Target, a surface layer protein A domain-containing protein from Ligilactobacillus (possibly a single domain of it): MSVTKINRNQTYTYNGKKVSPDAPSYIKIVDGSHYVAIPNLEMRDDSNQAFGITFVQGVYTKKHDDFKLGKNAQKTELWFDSYDDFKDGRYTISKSRQIKLKKTVPPFEEGKLTKKKGIYYYKSNRINTYSLKKKFLYLRLRKAKINLPTTEKEFIRQYHQKQ

Starting design, a 69-residue minibinder: SEAEERRRILKELQAEAKRKSAEKVAKAKAKGKSVDSILFKLKIKLYRLELAYGEPTDDFIVEDENSSN

Folding the sequences together gives this model.
């Protein structure tokens, strides 16, 4: 179902239900200036530590229909040693850091929620280097039934630290 | 054409990802270890390649930088 408006406290997914059902990306606009998100799943190719989940608490600005993300954000990362640990929510590493926007440092995500022909997308500033042309990727938003946490404490509480 | 070249590159990159994954699977099986992490990572890699090089679908659009005002 297409998303034509962004409701506060509604969780949306933006990585397509057909292509990555096991590792969705989520975003929720919390109030007039704040959002929470779980962006891409992080993976490590060459270690038994397989997966990382990042919880983002950020500030957005709104201009017309656009929600510009990533200006000021706190990141909370949990890392999991295996797929089984990831599925069971048993993390081994927890890290928190504050990200400040500076003129010389790009914002976290480098993206926005934007309306295109009446439908909302997550717009990424990713560039397809094979075509030698700069491109933007627009990922269609869909309503998600999960309720994203709104604080670091609430996020971490959903998981268990592995011994 | 550019689209044909992009499709060819996508097929090559996906085949390489599958080949590398198969090597890791064989190693893990020889050691009696689970392959679930390897297969899940492959699924995500294939998805990300589709976003970078695949044809637009109902789920995503790709546009040139100049077409966004």
């Amino acid at each position: 179902m297409s998303v034509t408006k962004i409701n506060r406290n509604q969780t949306y997914t933006y990585n397509g239900k057909k292509v990555s059902p096991d590792a969705p990306s989520y975003i929720k606009i919390v109030d007039g200036s704040h959002y929470v998100a779980i962006p891409n799943l992080e993976m490590r190719d060459d270690s038994n530590q397989a997966f990382g989940i990042t919880f983002v608490q950020g500030v957005y600005t709104k201009k017309h229909d656009d929600f510009k993300l990533g200006k000021n954000a706190q990141k909370t990362e949990l890392w999991f040693d295996s797929y089984d640990d990831f599925k069971d929510g048993r993390y081994t590493i927890s890290k928190s850091r504050q990200i400040k926007l500076k003129k010389t440092v790009p914002p976290f995500e480098e993206g926005k929620l934007t309306k295109k022909k009446g439908i909302y997308y997550y717009k990424s500033n990713r560039i397809n280097t094979y075509s030698l042309k700069k491109k933007f990727l627009y990922l269609r938003l869909r309503k998600a039934k999960i309720n994203l946490p709104t604080t670091e404490k609430e996020f971490i509480r959903q998981y268990h630290q592995k011994q | 054409s550019e689209a044909e070249e992009r499709r060819r590159i996508l097929k090559e990159l996906q085949a390489e990802a599958k080949r590398k994954s198969a090597e890791k699977v064989a190693k893990a099986k020889a050691k009696g270890k689970s392959v679930d992490s390897i297969l899940f990572k492959l699924k995500i890699k294939l998805y990300r390649l589709e976003l970078a090089y695949g044809e637009p679908t109902d789920d995503f659009i790709v546009e040139d930088e100049n077409s966004s005002n």

The binder's second helix lay across a largely loop-built surface that included the target's Asp22, Leu41, Met43, Phe51 and Tyr83. Near its C-terminus, the binder ran a strand alongside the target's Phe136 to Arg140, pairing backbone to backbone amid several lysines and arginines. Its first helix reached the target's Tyr130.

All structures and outcomes here are model predictions, with no experiment behind them. Each variant was made from, and compared with, the working design, meaning the best one up to that point.

## Variant 1: K41R

The binder's Lys41, in the second helix, touched the target's Met43, Ala50 and Phe51 and hydrogen-bonded to the backbone of Arg44. With K41R on the binder, predicted binding went up, and this became the working design.

Arginine kept the hydrogen bond and traded Ala50 for Gln49, while the binder's Asp36 no longer sat close to the target's like-charged Asp84. The broad guanidinium group may suit this loop's backbone carbonyls better than lysine's amine.

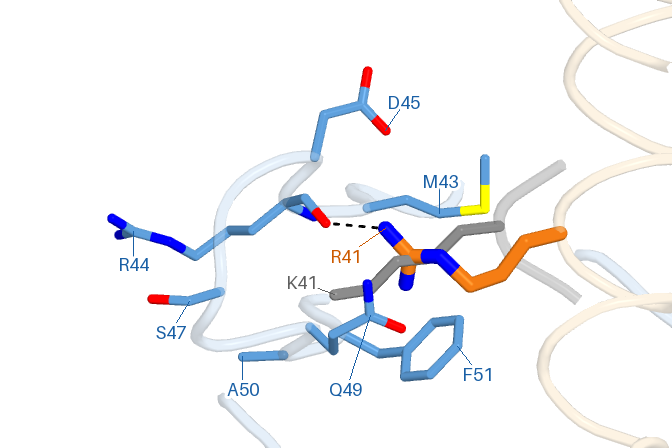
K41R is shown with the old side chain in gray, the new one in orange and target residues, including Met43, Arg44, Gln49 and Phe51, in blue. Throughout, dashed lines are the polar contacts of just the one model drawn; the text counts only contacts that most of the models share.

## Variant 2: I44V and E63R

The binder's helical Ile44 rested against the target's Ala23 and Met43. Glu63, in the binder's strand, formed a salt bridge with the target's Lys116 and hydrogen bonds with Tyr138 and the Phe136 backbone. The predicted effect was strongly unfavorable for binding.

Arg63 kept the backbone pairing but placed a positive charge beside Lys116. Val44 exchanged Ala23 for Val19, and the binder's Lys43 lost its salt bridge to the target's Asp22. Repulsion and looser helix packing could both have contributed.

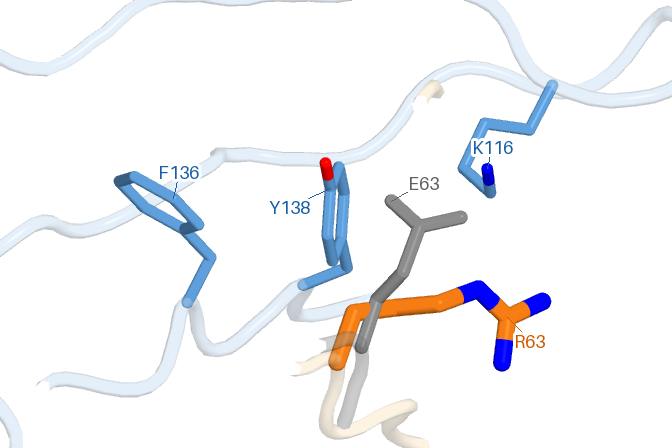
E63R is shown beside the target's Lys116, Phe136 and Tyr138.

## Variant 3: E5K, L51V and D59S

The binder's Glu5 touched the target's Tyr130, and Leu51 met Leu137 and Leu139. Asp59, just before the binder's strand, formed a salt bridge with the target's Arg142 and hydrogen bonds to the Lys17 and Arg140 backbones. The variant was expected to bind far less tightly than the working design.

The model could not place it reliably. A shorter hydrophobic side chain and the missing aspartate charge were plausible but unseparated causes.

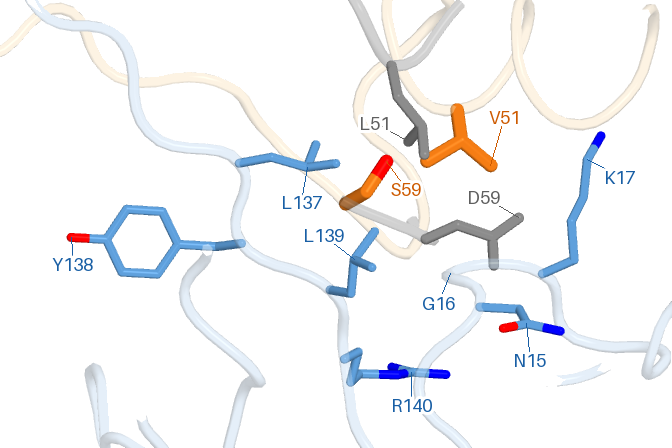
D59S and L51V are shown with the target's Gly16, Lys17, Leu137, Leu139 and Arg140.

## Variant 4: R41K, F60Y and V62D

R41K reversed the change at the target's Met43–Phe51 loop. In the binder's strand, Phe60 leaned on the target's Leu137 and Val62 on Lys135. The prediction put binding sharply down.

No dependable arrangement emerged. Aspartate is a poor strand former, and tyrosine adds a polar group near a leucine, so either may have compounded the loss of arginine.

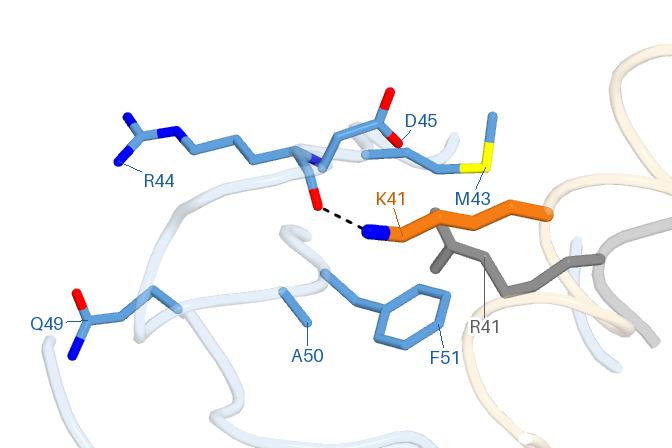
R41K is shown with the target's Met43, Arg44, Gln49 and Phe51.

## Variant 5: E2Y and E63Q

Glu2, in the binder's first helix, touched the target's Tyr130 and formed a salt bridge with Lys135, while Glu63 formed its own with Lys116. Given these changes, modelled binding dropped steeply.

Tyr2 contacted Lys135 and hydrogen-bonded to the target's Ser131, and Gln63 hydrogen-bonded to Lys116 and Tyr138. Removing both negative charges from a lysine-rich surface may have been costly, though neither change was isolated.

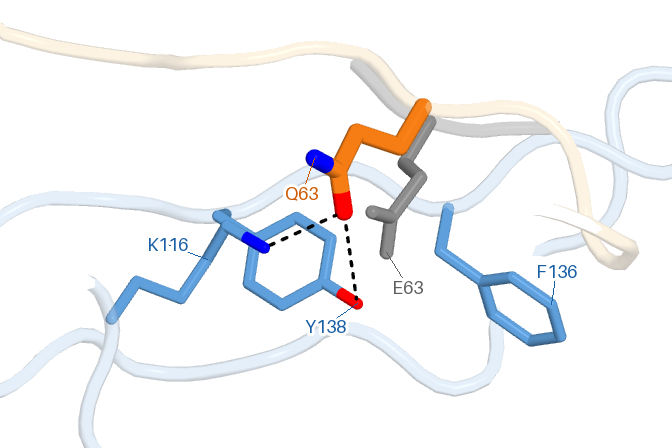
E63Q is shown beside the target's Lys116, Phe136 and Tyr138.

## Variant 6: F60L and E63K

Both changes fell in the binder's strand, where Phe60 touched the target's Leu137 and Glu63 paired with Lys116. With these on the binder, predicted binding went down.

Leu60 still reached Leu137, but Lys63 faced a like charge, and the binder's Ile44 and Leu51 lost the target's Ala23 and Leu139, respectively. A new salt bridge from the binder's Asp59 to the target's Arg140 apparently did not compensate.

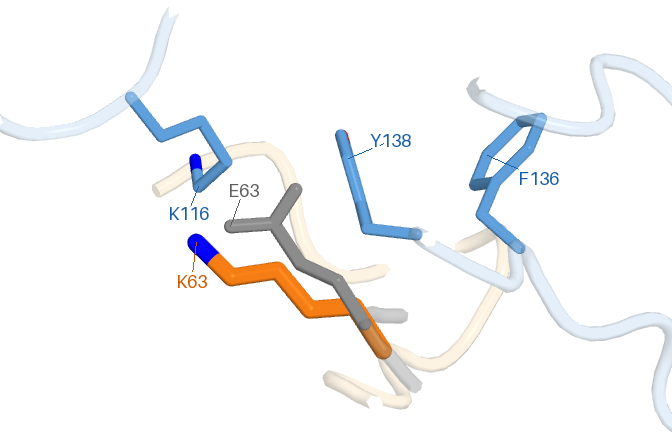
E63K is shown beside the target's Lys116, Phe136 and Tyr138.

## Variant 7: R41N and E63K

The binder's Arg41 lay along the target's Met43, Gln49 and Phe51 and bonded to the Arg44 backbone, while Glu63 engaged Lys116 and Tyr138. The computed effect on binding was heavily unfavorable.

The binder's position was left uncertain. Asparagine was probably too short to replace arginine's contacts, and Lys63 may have added repulsion.

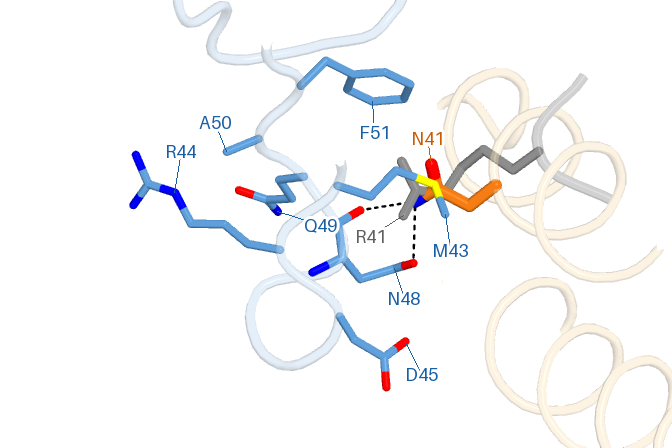
R41N is shown with the target's Met43, Arg44, Gln49 and Phe51.

## Variant 8: D59Q

The binder's Asp59 sat against the target's Gly16, hydrogen-bonded to the Lys17 and Arg140 backbones and formed a salt bridge with Arg142. The D59Q variant was predicted to bind much less tightly than the working design.

Glutamine retained only the backbone pairing with Arg140, and the binder's Leu51 lost the target's Leu139. This lone change suggested that a short, negative side chain was needed to tie the Gly16 loop to Arg142.

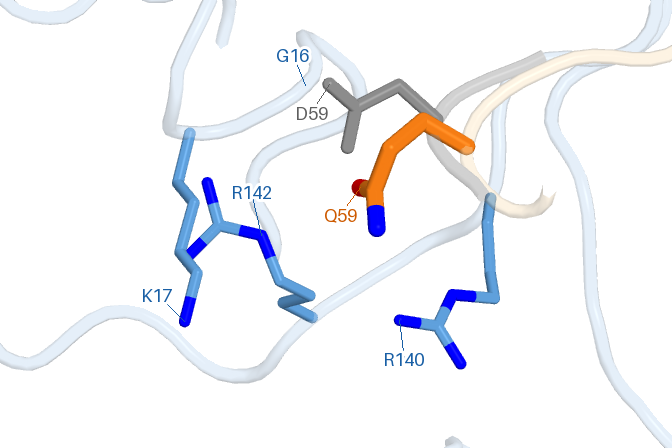
D59Q is shown among the target's Gly16, Lys17, Arg140 and Arg142.

## Variant 9: R6M, A52D and V62T

The binder's Arg6 sat near the target's like-charged Lys135. Ala52, late in the second helix, only grazed the target's Arg126, and the strand's Val62 touched Lys135. The model's call was that binding went up, and all three changes entered the working design.

Met6 settled against the target's Tyr130 and Leu132. Asp52 gained a salt bridge with Arg126 and a backbone hydrogen bond with Thr129, while Thr62 added contact with Asn128. Better charge matching was a likely reason, although no single change could be credited.

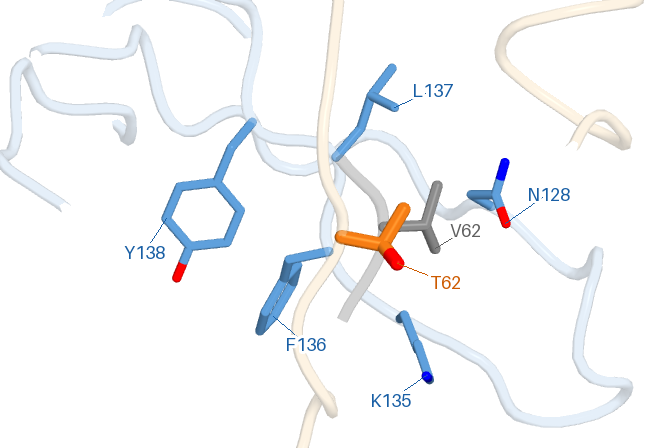
V62T is shown with the target's Asn128, Lys135 and Leu137.

## Variant 10: F40L and F60Y

Phe40, in the binder's second helix, nestled among the target's Asp22, Leu41, Phe51, Tyr83 and Phe86. The binder's Phe60 covered the target's Leu137 and Leu139. With both replaced, predicted binding fell a long way.

The model gave no trustworthy complex. Leucine may have underfilled the aromatic pocket, but F60Y had also appeared in variant 4, which was similarly unresolved, so either change could have been responsible.

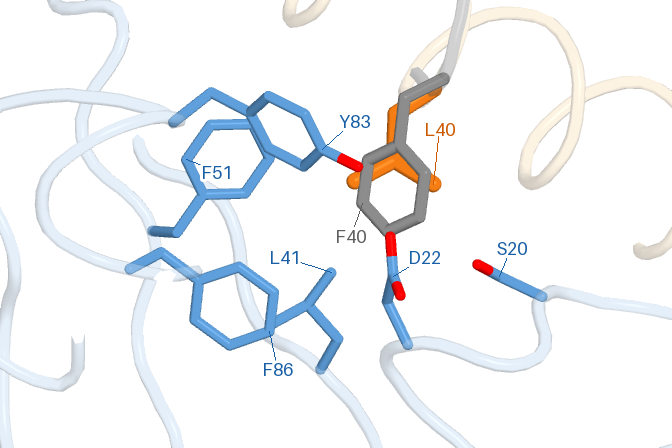
F40L is shown among the target's Asp22, Leu41, Phe51, Tyr83 and Phe86.

## Variant 11: F40Y

This change added a hydroxyl to the binder's Phe40, in the pocket lined by the target's Leu41, Phe51, Tyr83 and Phe86. With F40Y on the binder, computed binding was down.

Tyrosine hydrogen-bonded to the target's Asp22 backbone and touched Met43, but lost Leu41 and Phe86. The binder's Tyr47 and Leu51 also lost the target's Asn15 and Leu139, respectively. Satisfying the hydroxyl seemed to cost the ring its hydrophobic seat.

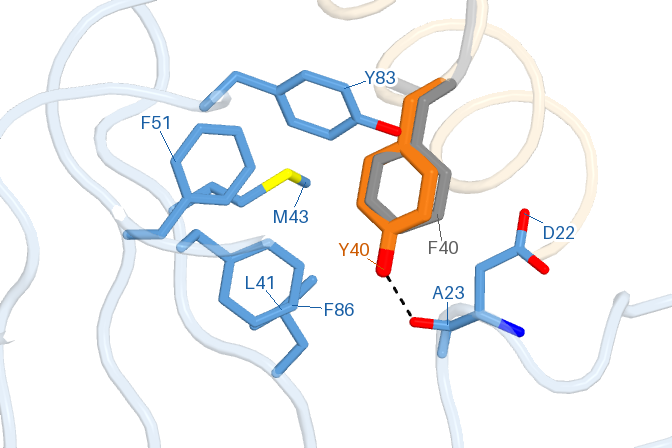
F40Y is shown with the target's Asp22, Leu41, Met43, Phe51, Tyr83 and Phe86.

## Variant 12: D64A and E65L

Asp64, ending the binder's strand, formed a salt bridge with the target's Lys135, and the following Glu65 touched Phe136. The modelled effect was unfavorable for binding.

Ala64 merely brushed the target's Lys134 and Phe136, while Leu65 contacted both. The added hydrophobic contact may have been too small to offset losing a polar side chain at 64 and two negative charges.

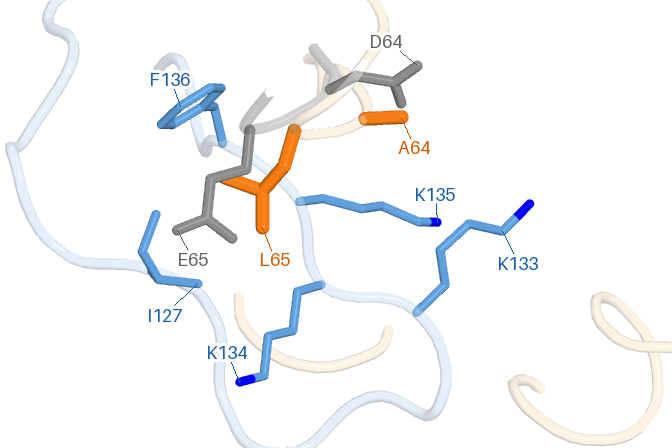
E65L and D64A are shown with the target's Lys134, Lys135 and Phe136.

## Variant 13: E2L, L51K and I61L

The binder's Glu2 touched the target's Leu132. Leu51 met the target's Arg126, Leu137 and Leu139, with a backbone hydrogen bond to Asn128, and the strand's Ile61 lay against Lys116, Tyr121 and Tyr138. The variant was expected to bind far more weakly than the working design.

Leu2 added the target's Lys133, but Lys51 kept only Leu137, and Leu61 kept only Tyr121 and its backbone bond to Tyr138. The binder's Met6 and Arg7 also lost the target's Tyr130. A charge on the leucine patch and poorer strand packing probably both hurt.

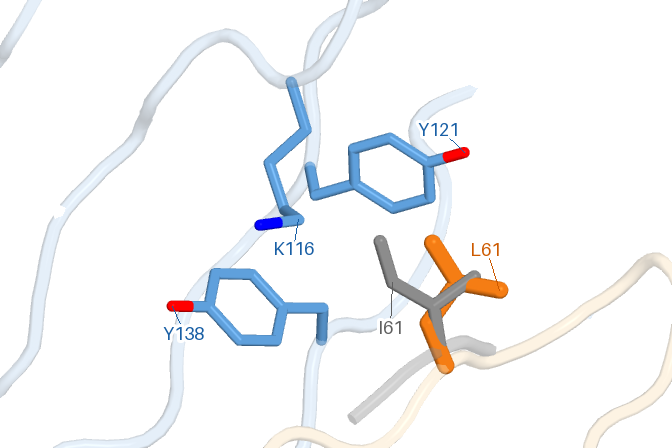
I61L is shown beside the target's Lys116, Tyr121 and Tyr138.

## Variant 14: E63V

The binder's Glu63 formed a salt bridge with the target's Lys116, rested on Tyr138 and paired with the Phe136 backbone. The prediction for E63V was that binding stayed about flat, and the working design was unchanged.

Valine gave up the salt bridge but kept the rest. The bridge thus appeared dispensable, at least with a good strand former in its place. Earlier losses involving this position may instead have come from positive charge or from the accompanying changes.

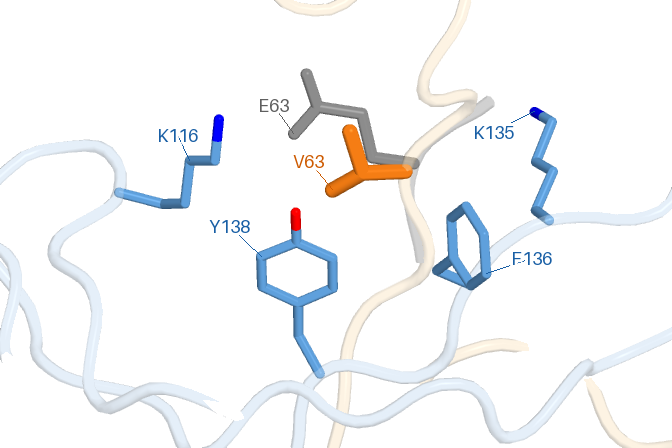
E63V is shown beside the target's Lys116, Phe136 and Tyr138.

## Variant 15: M6S and E65F

Met6, in the binder's first helix, touched the target's Tyr130 and Leu132, and Glu65 touched only Phe136. Given these changes, predicted binding rose, and both joined the working design.

Ser6 kept Tyr130 and hydrogen-bonded to the target's Ser131 and Leu132 backbones. Phe65 spread across Ile127, Lys134, Lys135 and Phe136. A small hydrogen-bond donor at the loop and a broad ring on the hydrophobic patch could each have helped.

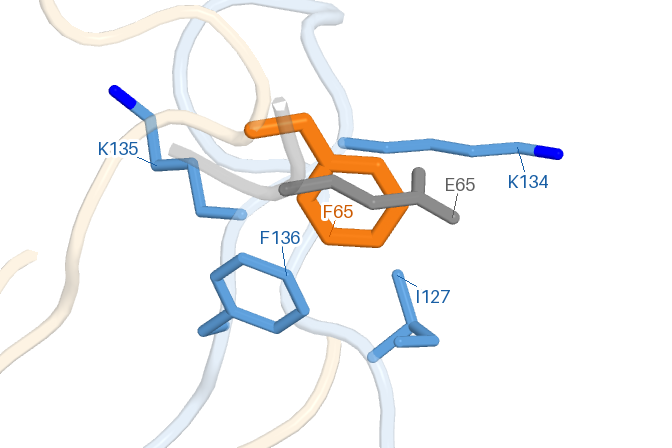
E65F is shown against the target's Ile127, Lys134, Lys135 and Phe136.

## Variant 16: R41K and F65E

Both changes restored starting residues. The binder's Arg41 now hydrogen-bonded to the target's Arg44, Gln49 and Ala50 backbones, and Phe65 covered the patch around Ile127 and Phe136. With the pair on the binder, modelled binding went down.

Lys41 kept the Arg44 bond but lost those to Gln49 and Ala50, and Glu65 lost Ile127 and Lys135. This agreed with the advantage of arginine in variant 1, but left the share owed to Phe65 unresolved.

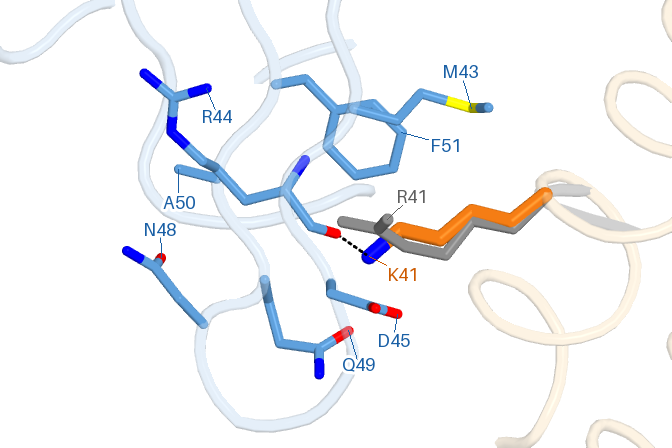
R41K is shown with the target's Met43, Arg44, Gln49, Ala50 and Phe51.

## Variant 17: E50Q and D64E

Glu50, in the binder's second helix, made only glancing contact with the target's Asn128, while Asp64 formed salt bridges with Lys133 and Lys135. The predicted effect was roughly neutral for binding, and neither change was kept.

Gln50 remained peripheral, and Glu64 touched Lys135 without either salt bridge. Keeping a negative charge near these lysines may have been enough without exact pairing.

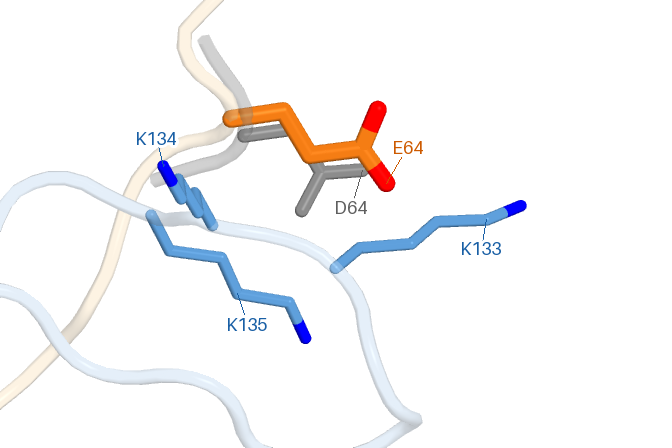
D64E is shown beside the target's Lys133, Lys134 and Lys135.

## The resulting design

The best design overall was variant 15, which differed from the start by R6S, K41R, A52D, V62T and E65F. It was predicted to bind far better than the starting design, and its interface was modelled with confidence.

Its sequence: SEAEESRRILKELQAEAKRKSAEKVAKAKAKGKSVDSILFRLKIKLYRLELDYGEPTDDFITEDFNSSN

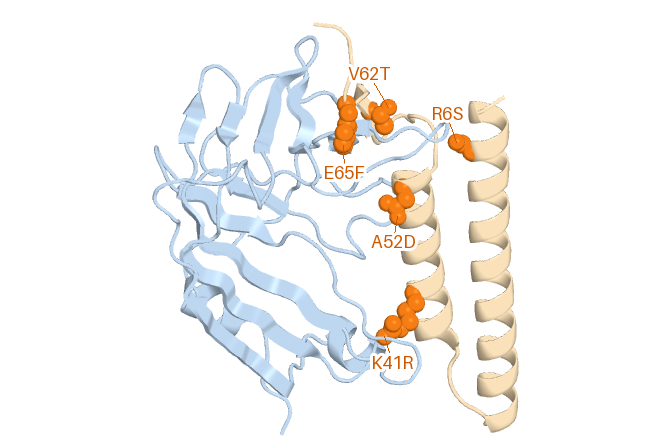
The whole final complex is shown with the target in pale blue, the binder in pale orange and the side chains that differ from the start as orange spheres.

## What this target wants

Single changes gave the clearest guidance. The predictions favored phenylalanine at binder position 40, in the target's Leu41, Phe51, Tyr83 and Phe86 pocket. They also favored arginine at 41, reaching the backbone of the Arg44–Ala50 loop, and aspartate at 59, between Gly16 and Arg142. Even tyrosine at 40 or glutamine at 59 lowered predicted binding.

Grouped changes offered less certain support for hydrophobic Leu51 and Phe60 over the target's Leu137 and Leu139, and for branched Ile61 against Tyr121 and Tyr138, with the strand's backbone pairing intact. Around the target's Arg126–Phe136 stretch, the favored combination was serine at binder position 6, aspartate at 52, threonine at 62 and phenylalanine at 65. Position 63 accepted glutamate or valine, and 64 appeared to accept either acidic residue.

The predictions argued against shrinking the binder's hydrophobic anchors or making them polar, and against placing positive charge beside the target's Lys116 or Lys135.